# Editing a minibinder against a thioredoxin family protein

A lone tryptophan sits on a beta strand of the target, a thioredoxin family protein from Myxococcota. Its broad indole ring is the landmark of a site that also takes in a loop and a helix bearing both acidic and basic side chains.

The target sequence: MADVELLYFPDCPNVPAAREQLARAFAAVGLAPHWTEVDMSAESVPEHARGYGSPTILIDRCEVTGVAPLGGSSCRVYAGSDLRGAPPLDVIVARLRIASDSGSAEGT

The starting minibinder, 75 residues long: NKTLVALRIIEKGDIFYLIYILRDDDDGGRLYLYVTESEYNPNKGVYEPKKEVEYEFDSFDDAKKKFDEIVKELQ

Predicted starting complex, target first:
Amino acid sequence: MADVELLYFPDCPNVPAAREQLARAFAAVGLAPHWTEVDMSAESVPEHARGYGSPTILIDRCEVTGVAPLGGSSCRVYAGSDLRGAPPLDVIVARLRIASDSGSAEGT
Amino acid sequence: NKTLVALRIIEKGDIFYLIYILRDDDDGGRLYLYVTESEYNPNKGVYEPKKEVEYEFDSFDDAKKKFDEIVKELQ
């Protein structure tokens, strides 16, 4: 039960690309798709979601490409991605597989 | 925050359709159904958005009914 969040700014033109990559990643892993979208311009942004550019994908509160939040509010560049403006599909798939294998409670 | 509550992917050739419902958890649970169409651009190596349609509903049942209709039309 991975906790998947899509962090975005409403004016970012790359948000549809991030949704497309998430949808493809869930399909590739064979999981029913589920995520929450967090509007980073809202007053109620959770602390763990602050400081990222748009779009950003978090899985279990970890950014999928391994970057730290650096306090930007701009559109991110994902160089070499198979879908411009979004994290590479294979990166999301790998992180999602790790999260789904660990599951909640990690087998306690 | 919005929660994804339904999603379907349909691919036809180079066209990628994404049909999904988001529930606005901060606005009485209002439902937004999106239908997006994107096309692969081999010259750039990326998918490019072509079209996006948005529908609003007050109930999941109404949103899901429209969702099912659109999926059937696109298949």

All structures and binding outcomes here are computed predictions about the interface, and none has been checked by experiment. Each mutant is made from the best design so far, the incumbent, and compared with it. Edits always name binder residues. The first incumbent is the starting design, which has no reliably modelled position on the target.

## Mutant 1

If Leu7Gln, Leu18Ala and Tyr20His are made, the binder is predicted to bind the target worse. Position 7 lies on the binder's first strand, and positions 18 and 20 on its second. All three edits reduce hydrophobic surface, but neither design docks convincingly, so contacts cannot explain the decline. The starting design stays.

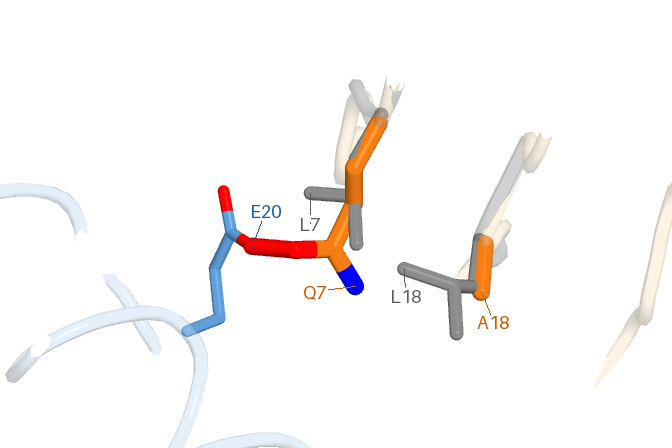
Leu7Gln and Leu18Ala near target Glu20, with the old binder laid onto the new pose, old side chains in gray, new ones in orange and target residues in blue. Here and below, any dashes link polar atoms that lie close in one sampled model; the discussion ignores those that don't recur across predictions.

## Mutant 2

Following Lys2Leu and Leu7Met, the target is expected to be bound worse than by the incumbent. The binder's first strand loses a positive charge at position 2 and takes a more flexible side chain of similar bulk at position 7. The placement remains uncertain, leaving the cause open, and both edits are dropped.

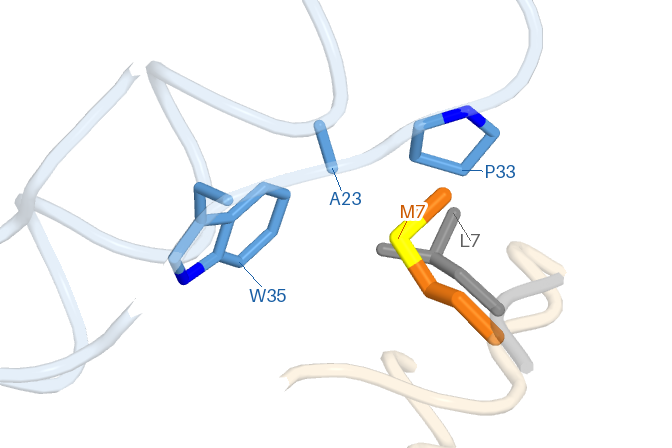
Leu7Met, shown with target Ala23, Pro33 and Trp35.

## Mutant 3

Relative to the incumbent, Leu7Ala makes the predicted interaction with the target far stronger. The binder now settles into a well-defined position, with its Ala7 resting against Pro33 in a target loop.

A plausible reading is that leucine is too bulky for this spot, whereas alanine's methyl group lets the first strand approach and still meets the nonpolar proline ring. Removing atoms can help an interface when those atoms hold the partners apart. Leu7Ala is carried forward.

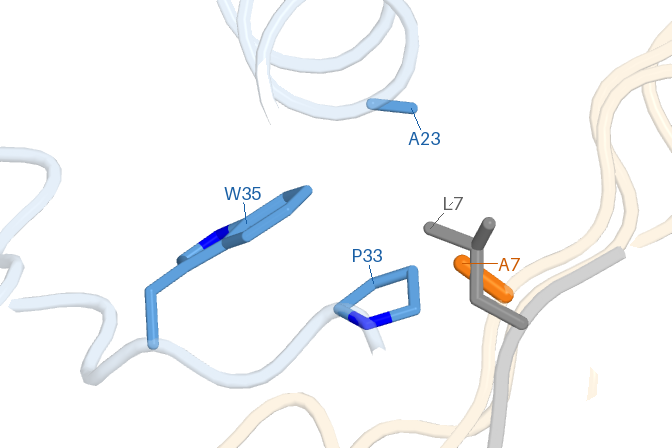
Leu7Ala, shown with target Ala23, Pro33 and Trp35.

## Mutant 4

Carrying Thr3Phe, the design is predicted to be a far weaker binder than the incumbent. Thr3, on the binder's first strand, lies against target His34, and with phenylalanine there the complex is no longer well defined. The ring may be too large, or the strand may miss threonine, whose branched side chain favors an extended backbone. Thr3 stays.

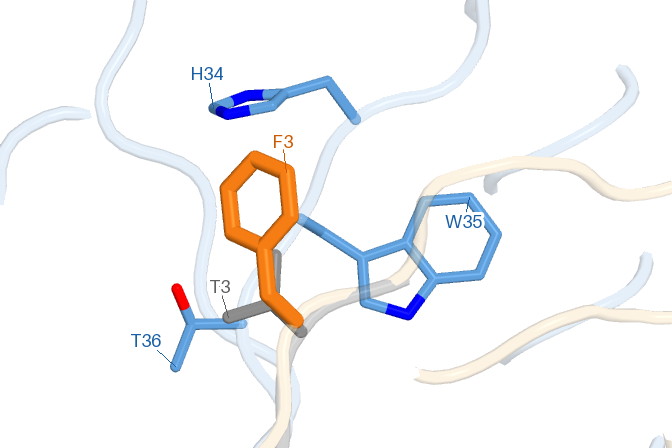
Thr3Phe beside target His34, Trp35 and Thr36.

## Mutant 5

Relative to the incumbent, the Leu4Val mutant is expected to bind better. Binder Leu4 touches target Pro33 and Trp35 and forms a backbone hydrogen bond with Trp35, as paired strands do. Valine keeps that bond and lies against target Trp35 and Glu37. Nearby, binder Ala7 gains contact with the tryptophan, while binder Leu22 eases away from target Glu37.

Valine is shorter and well suited to strands, so it probably lets the first strand sit more snugly. Leu4Val joins the incumbent.

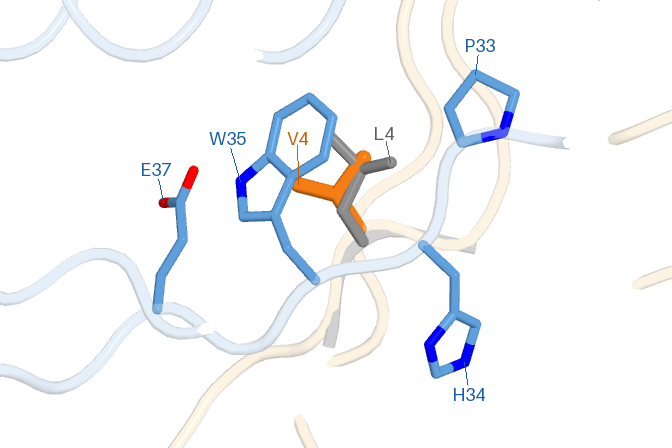
Leu4Val with target Pro33, His34, Trp35 and Glu37.

## Mutant 6

If Ala7Leu, Glu11Asp and Tyr20His are made, the binder is predicted to bind far worse. In the incumbent, Ala7 meets target Pro33 and Trp35, Glu11 forms a salt bridge with target Arg24, and Tyr20 leans on target Arg19. The mutant cannot be placed reliably.

The restored leucine is the leading suspect, given mutant 3, although the other edits may contribute. All three are discarded.

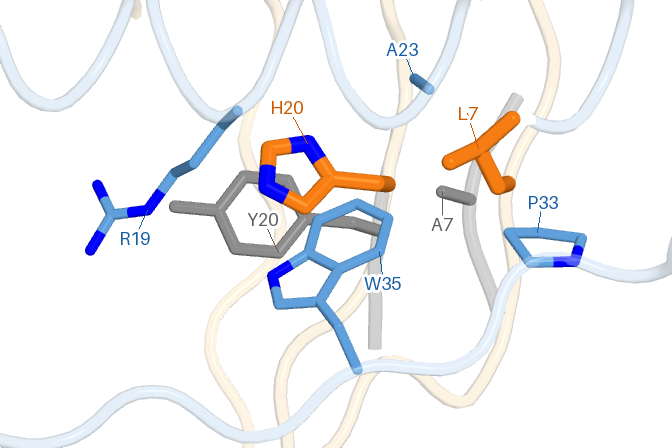
Ala7Leu and Tyr20His with target Arg19, Ala23, Pro33 and Trp35.

## Mutant 7

Following Ile9Val, the target is expected to be bound about as well as by the incumbent. From the binder's first strand, Ile9 reaches Glu20, Ala23 and Arg24 on the target helix. Valine, a carbon shorter, loses the alanine but still meets the glutamate and arginine, which apparently suffices. With no gain, Ile9 is retained.

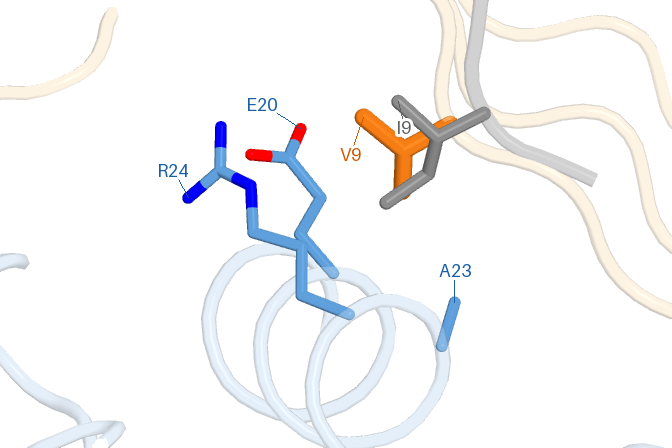
Ile9Val facing target Glu20, Ala23 and Arg24.

## Mutant 8

Relative to the incumbent, Asp26Tyr makes the modelled interaction neither stronger nor weaker. Asp26 sits in a binder loop and has no consistent contact with the target. Tyrosine reaches just far enough to graze target Ser44, while binder Ile9 loses contact with target Glu20. So light a touch probably buries little of the ring, and the incumbent is unchanged.

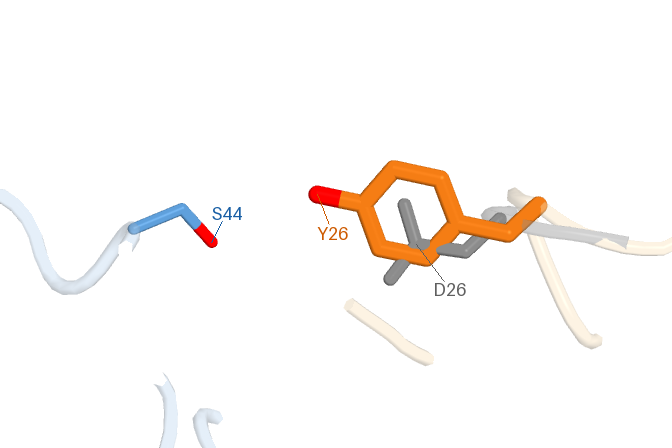
Asp26Tyr near target Ser44.

## Mutant 9

Carrying Lys2Arg and Tyr20Trp, the design is predicted to bind much like the incumbent. Arginine keeps the backbone hydrogen bond from binder position 2 to target Glu37, adding a salt bridge to that residue and a hydrogen bond to target Tyr8. It also comes close to the positive charge of target Arg19. Tryptophan rests on that same Arg19 as tyrosine does, and binder Pro49 picks up target Pro16.

Repulsion and the cost of stripping water from polar groups may offset the additions. Neither edit is kept.

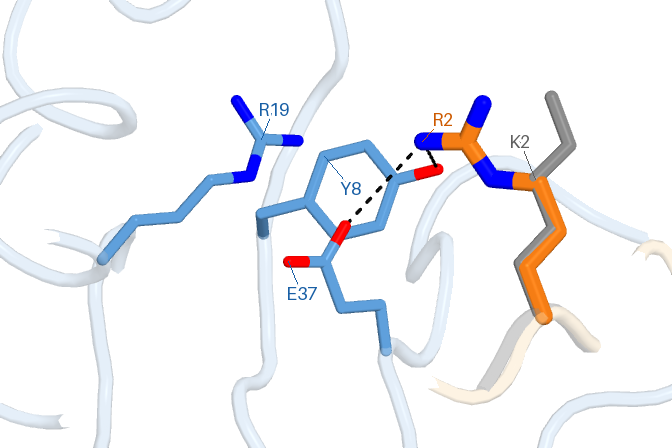
Lys2Arg among target Tyr8, Arg19 and Glu37.

## Mutant 10

Relative to the incumbent, the Tyr47Phe mutant is expected to bind about the same. Tyr47, on the binder's fourth strand, only brushes target Glu20. Without its hydroxyl, the ring settles against target Glu20 and Leu83, but binder Phe16 loses its own contact with that glutamate. This looks like an even trade, and Tyr47 remains.

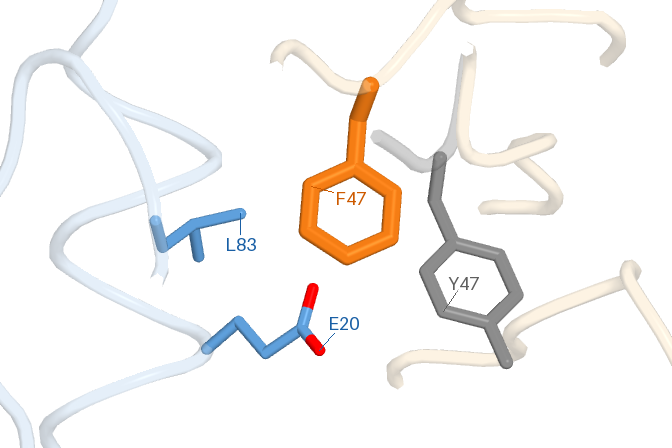
Tyr47Phe with target Glu20 and Leu83.

## Mutant 11

If Asn1Leu is made, the binder is predicted to bind the target about equally well. Either side chain at the binder's amino terminus lies against target Thr36, and in the mutant, binder Phe16 also reaches target Arg24. Chain ends are often mobile and exposed, which may be why a greasier residue earns nothing here. The edit is set aside.

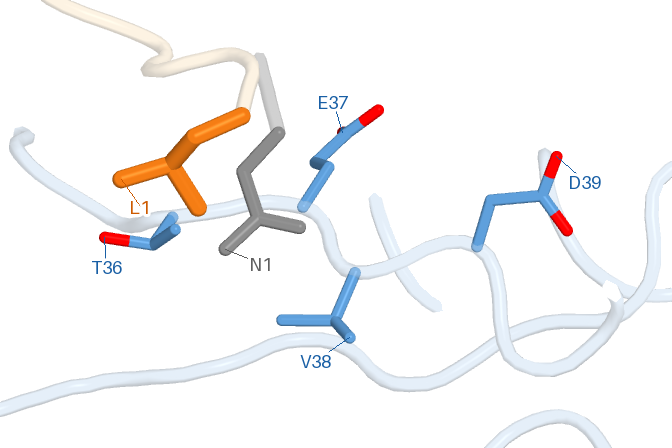
Asn1Leu alongside target Thr36, Glu37, Val38 and Asp39.

## Mutant 12

Following Lys2His, the target is expected to be held about as well as by the incumbent. Histidine preserves the backbone hydrogen bond with target Glu37. Designs with lysine, arginine and histidine here all make that bond and fare alike, suggesting that the main chain does the important work at binder position 2. Lys2 stays.

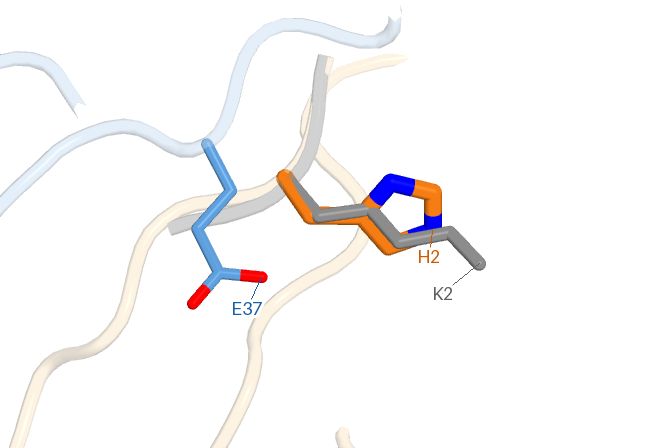
Lys2His opposite target Glu37.

## Mutant 13

Relative to the incumbent, Leu22Phe makes the computed interaction weaker. Leucine and phenylalanine at this position on the binder's second strand both only skim target Glu37, so the contacts do not account for the loss. The edit is rejected.

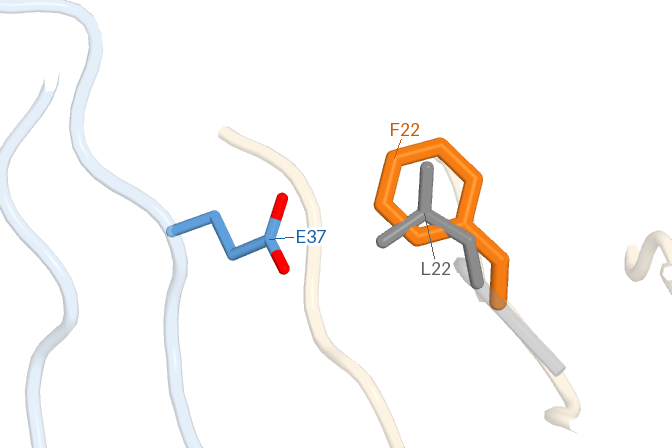
Leu22Phe near target Glu37.

## Mutant 14

Carrying Asn1Gln, Val4Phe and Glu11Arg, the design is predicted to be a far weaker binder than the incumbent. Before the edits, binder Asn1 meets target Thr36, Val4 pairs with target Trp35, and Glu11 bridges to target Arg24. Afterward, no dependable arrangement emerges.

Phenylalanine could crowd the paired strands, and arginine at position 11 could turn attraction into repulsion. This mutant cannot separate those effects, and none of its edits survives.

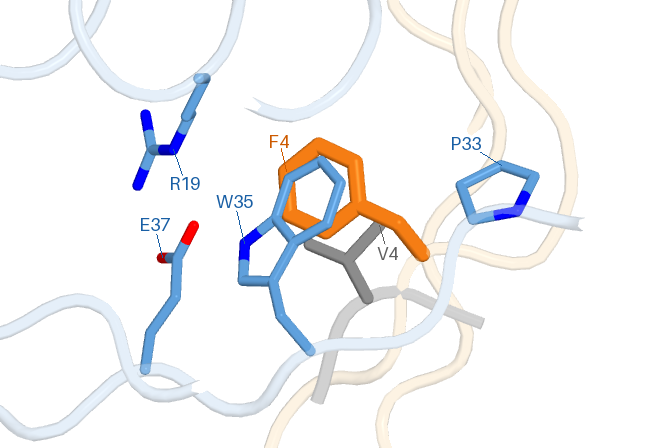
Val4Phe with target Arg19, Pro33, Trp35 and Glu37.

## Mutant 15

Relative to the incumbent, the mutant with Val4Leu, Val5Ser and Tyr47Phe is expected to bind worse. Binder Leu4 keeps the backbone bond to target Trp35 but shifts from target Glu37 back to Pro33. Binder Ala7 loses the tryptophan, and binder Leu22 regains target Glu37. Serine at position 5, like valine, only grazes target Pro33 and His34.

Binder Phe47 again meets target Glu20 and Leu83 as binder Phe16 leaves the glutamate, and binder Gly45 gains a backbone hydrogen bond with target Arg84. The changes around position 4 reverse those of mutant 5, making leucine the likeliest cause. The incumbent stands.

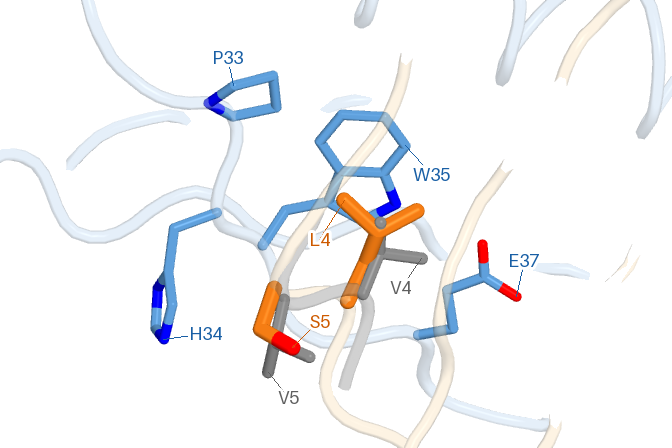
Val4Leu and Val5Ser with target Pro33, His34, Trp35 and Glu37.

## Mutant 16

If Ala7Gly is made, the binder is predicted to bind the target worse. Alanine nestles against target Pro33 and Trp35, whereas glycine scarcely reaches the proline and loses the tryptophan. Glycine may also loosen the strand.

Taken with the leucine result, this suggests a narrow size preference: a methyl group fills the space without crowding it. Ala7 is retained.

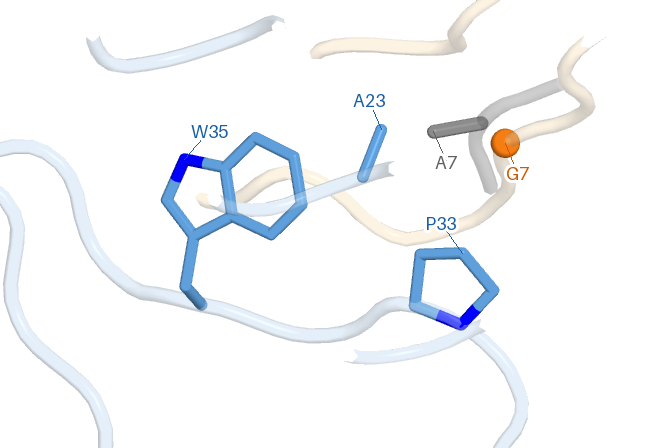
Ala7Gly, shown with target Ala23, Pro33 and Trp35.

## Mutant 17

Following Glu11Asp, the target is expected to be bound about as well as by the incumbent. The shorter acid still forms the salt bridge with target Arg24, whose flexible side chain can presumably adjust. This also suggests that Glu11Asp is not what undoes mutant 6. The binder keeps Glu11.

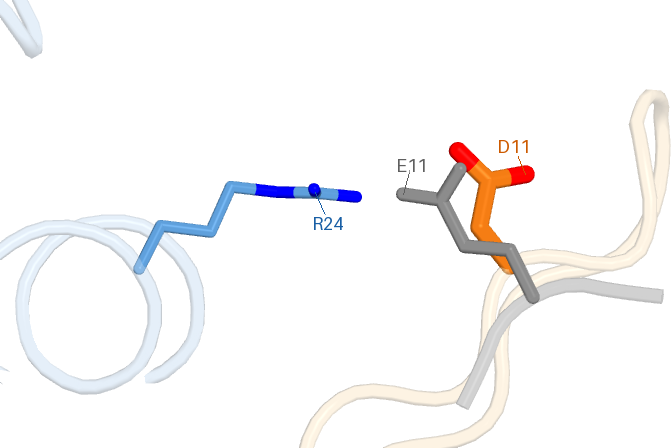
Glu11Asp facing target Arg24.

## Mutant 18

Relative to the incumbent, Asn1Ser and Phe16Lys make the predicted interaction far stronger. On the binder's second strand, Phe16 lies against target Glu20 without answering its charge. Lysine keeps that contact and adds a salt bridge, although it also approaches the like charge of target Arg24. At the terminus, serine exchanges asparagine's contact with target Thr36 for a light touch on Thr36 and Glu37, and binder Ile9 loses target Ala23.

The new charge pair is the most natural explanation, but neither edit is tested alone. Both are carried forward.

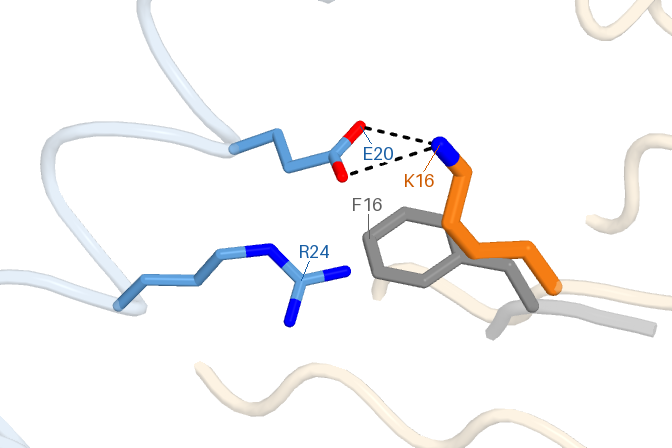
Phe16Lys with target Glu20 and Arg24.

## Mutant 19

Carrying Val5Ser, Leu18Met and Asp26Tyr, the design is predicted to be a stronger binder than the incumbent. Binder position 5 still only brushes target Pro33 and His34. Where binder Leu18 meets just target Arg19, the longer, unbranched methionine extends across Arg19, Glu20 and Ala23. Binder Ile9 regains target Ala23, and binder Glu11 no longer sits near the like-charged target Glu20.

In the binder loop, Tyr26 replaces an unengaged aspartate, hydrogen bonds to the backbone of target Asp39 and rests against Asp39 and Ala42. The same edit alone makes no predicted difference in mutant 8, so any benefit probably depends on its surroundings. Both the helix and loop contacts may help, and all three edits are kept.

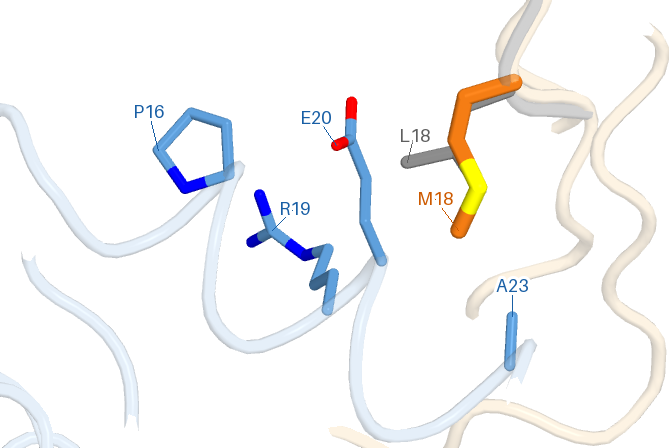
Leu18Met with target Pro16, Arg19, Glu20 and Ala23.

## What this target wants from a binder

The best design overall is mutant 19: SKTVSAARIIEKGDIKYMIYILRDDYDGGRLYLYVTESEYNPNKGVYEPKKEVEYEFDSFDDAKKKFDEIVKELQ

It carries Asn1Ser, Leu4Val, Val5Ser, Leu7Ala, Phe16Lys, Leu18Met and Asp26Tyr. Its interface is modelled with confidence, and it is predicted to bind far better than the starting design.

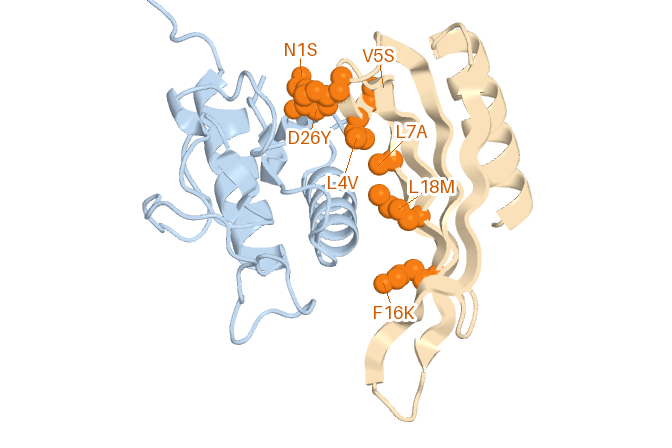
The whole final complex, with the target in pale blue, the binder in pale orange and side chains that differ from the start as orange spheres.

The predictions favor a binder strand running close beside the target strand, with backbone hydrogen bonds from binder positions 2 and 4 to target Glu37 and Trp35. Compact side chains suit this stretch: threonine at 3 against target His34, valine at 4 against target Trp35 and Glu37, and alanine at 7 against target Pro33 and Trp35. Single edits support each of these choices.

Against the target helix, the predictions favor nonpolar contact bordered by complementary charges. Binder Ile9, Met18 and Tyr20 together cover target Arg19, Glu20, Ala23 and Arg24, and valine also serves at 9. Either acid at binder position 11 pairs with target Arg24, while lysine at 16 pairs with target Glu20. Away from the helix, binder Tyr26 extends the interface to target Asp39 and Ala42. The case for Lys16, Met18 and Tyr26 is less direct, since their gains come in combination with other edits.

The predictions disfavor phenylalanine at binder positions 3 and 22, leucine at 4, and both leucine and glycine at 7. An aromatic ring at 4 and a positive charge at 11 are also suspect, though tried only together. Beside the target's tryptophan, the favored side chain is large enough to touch and small enough to let the backbones meet.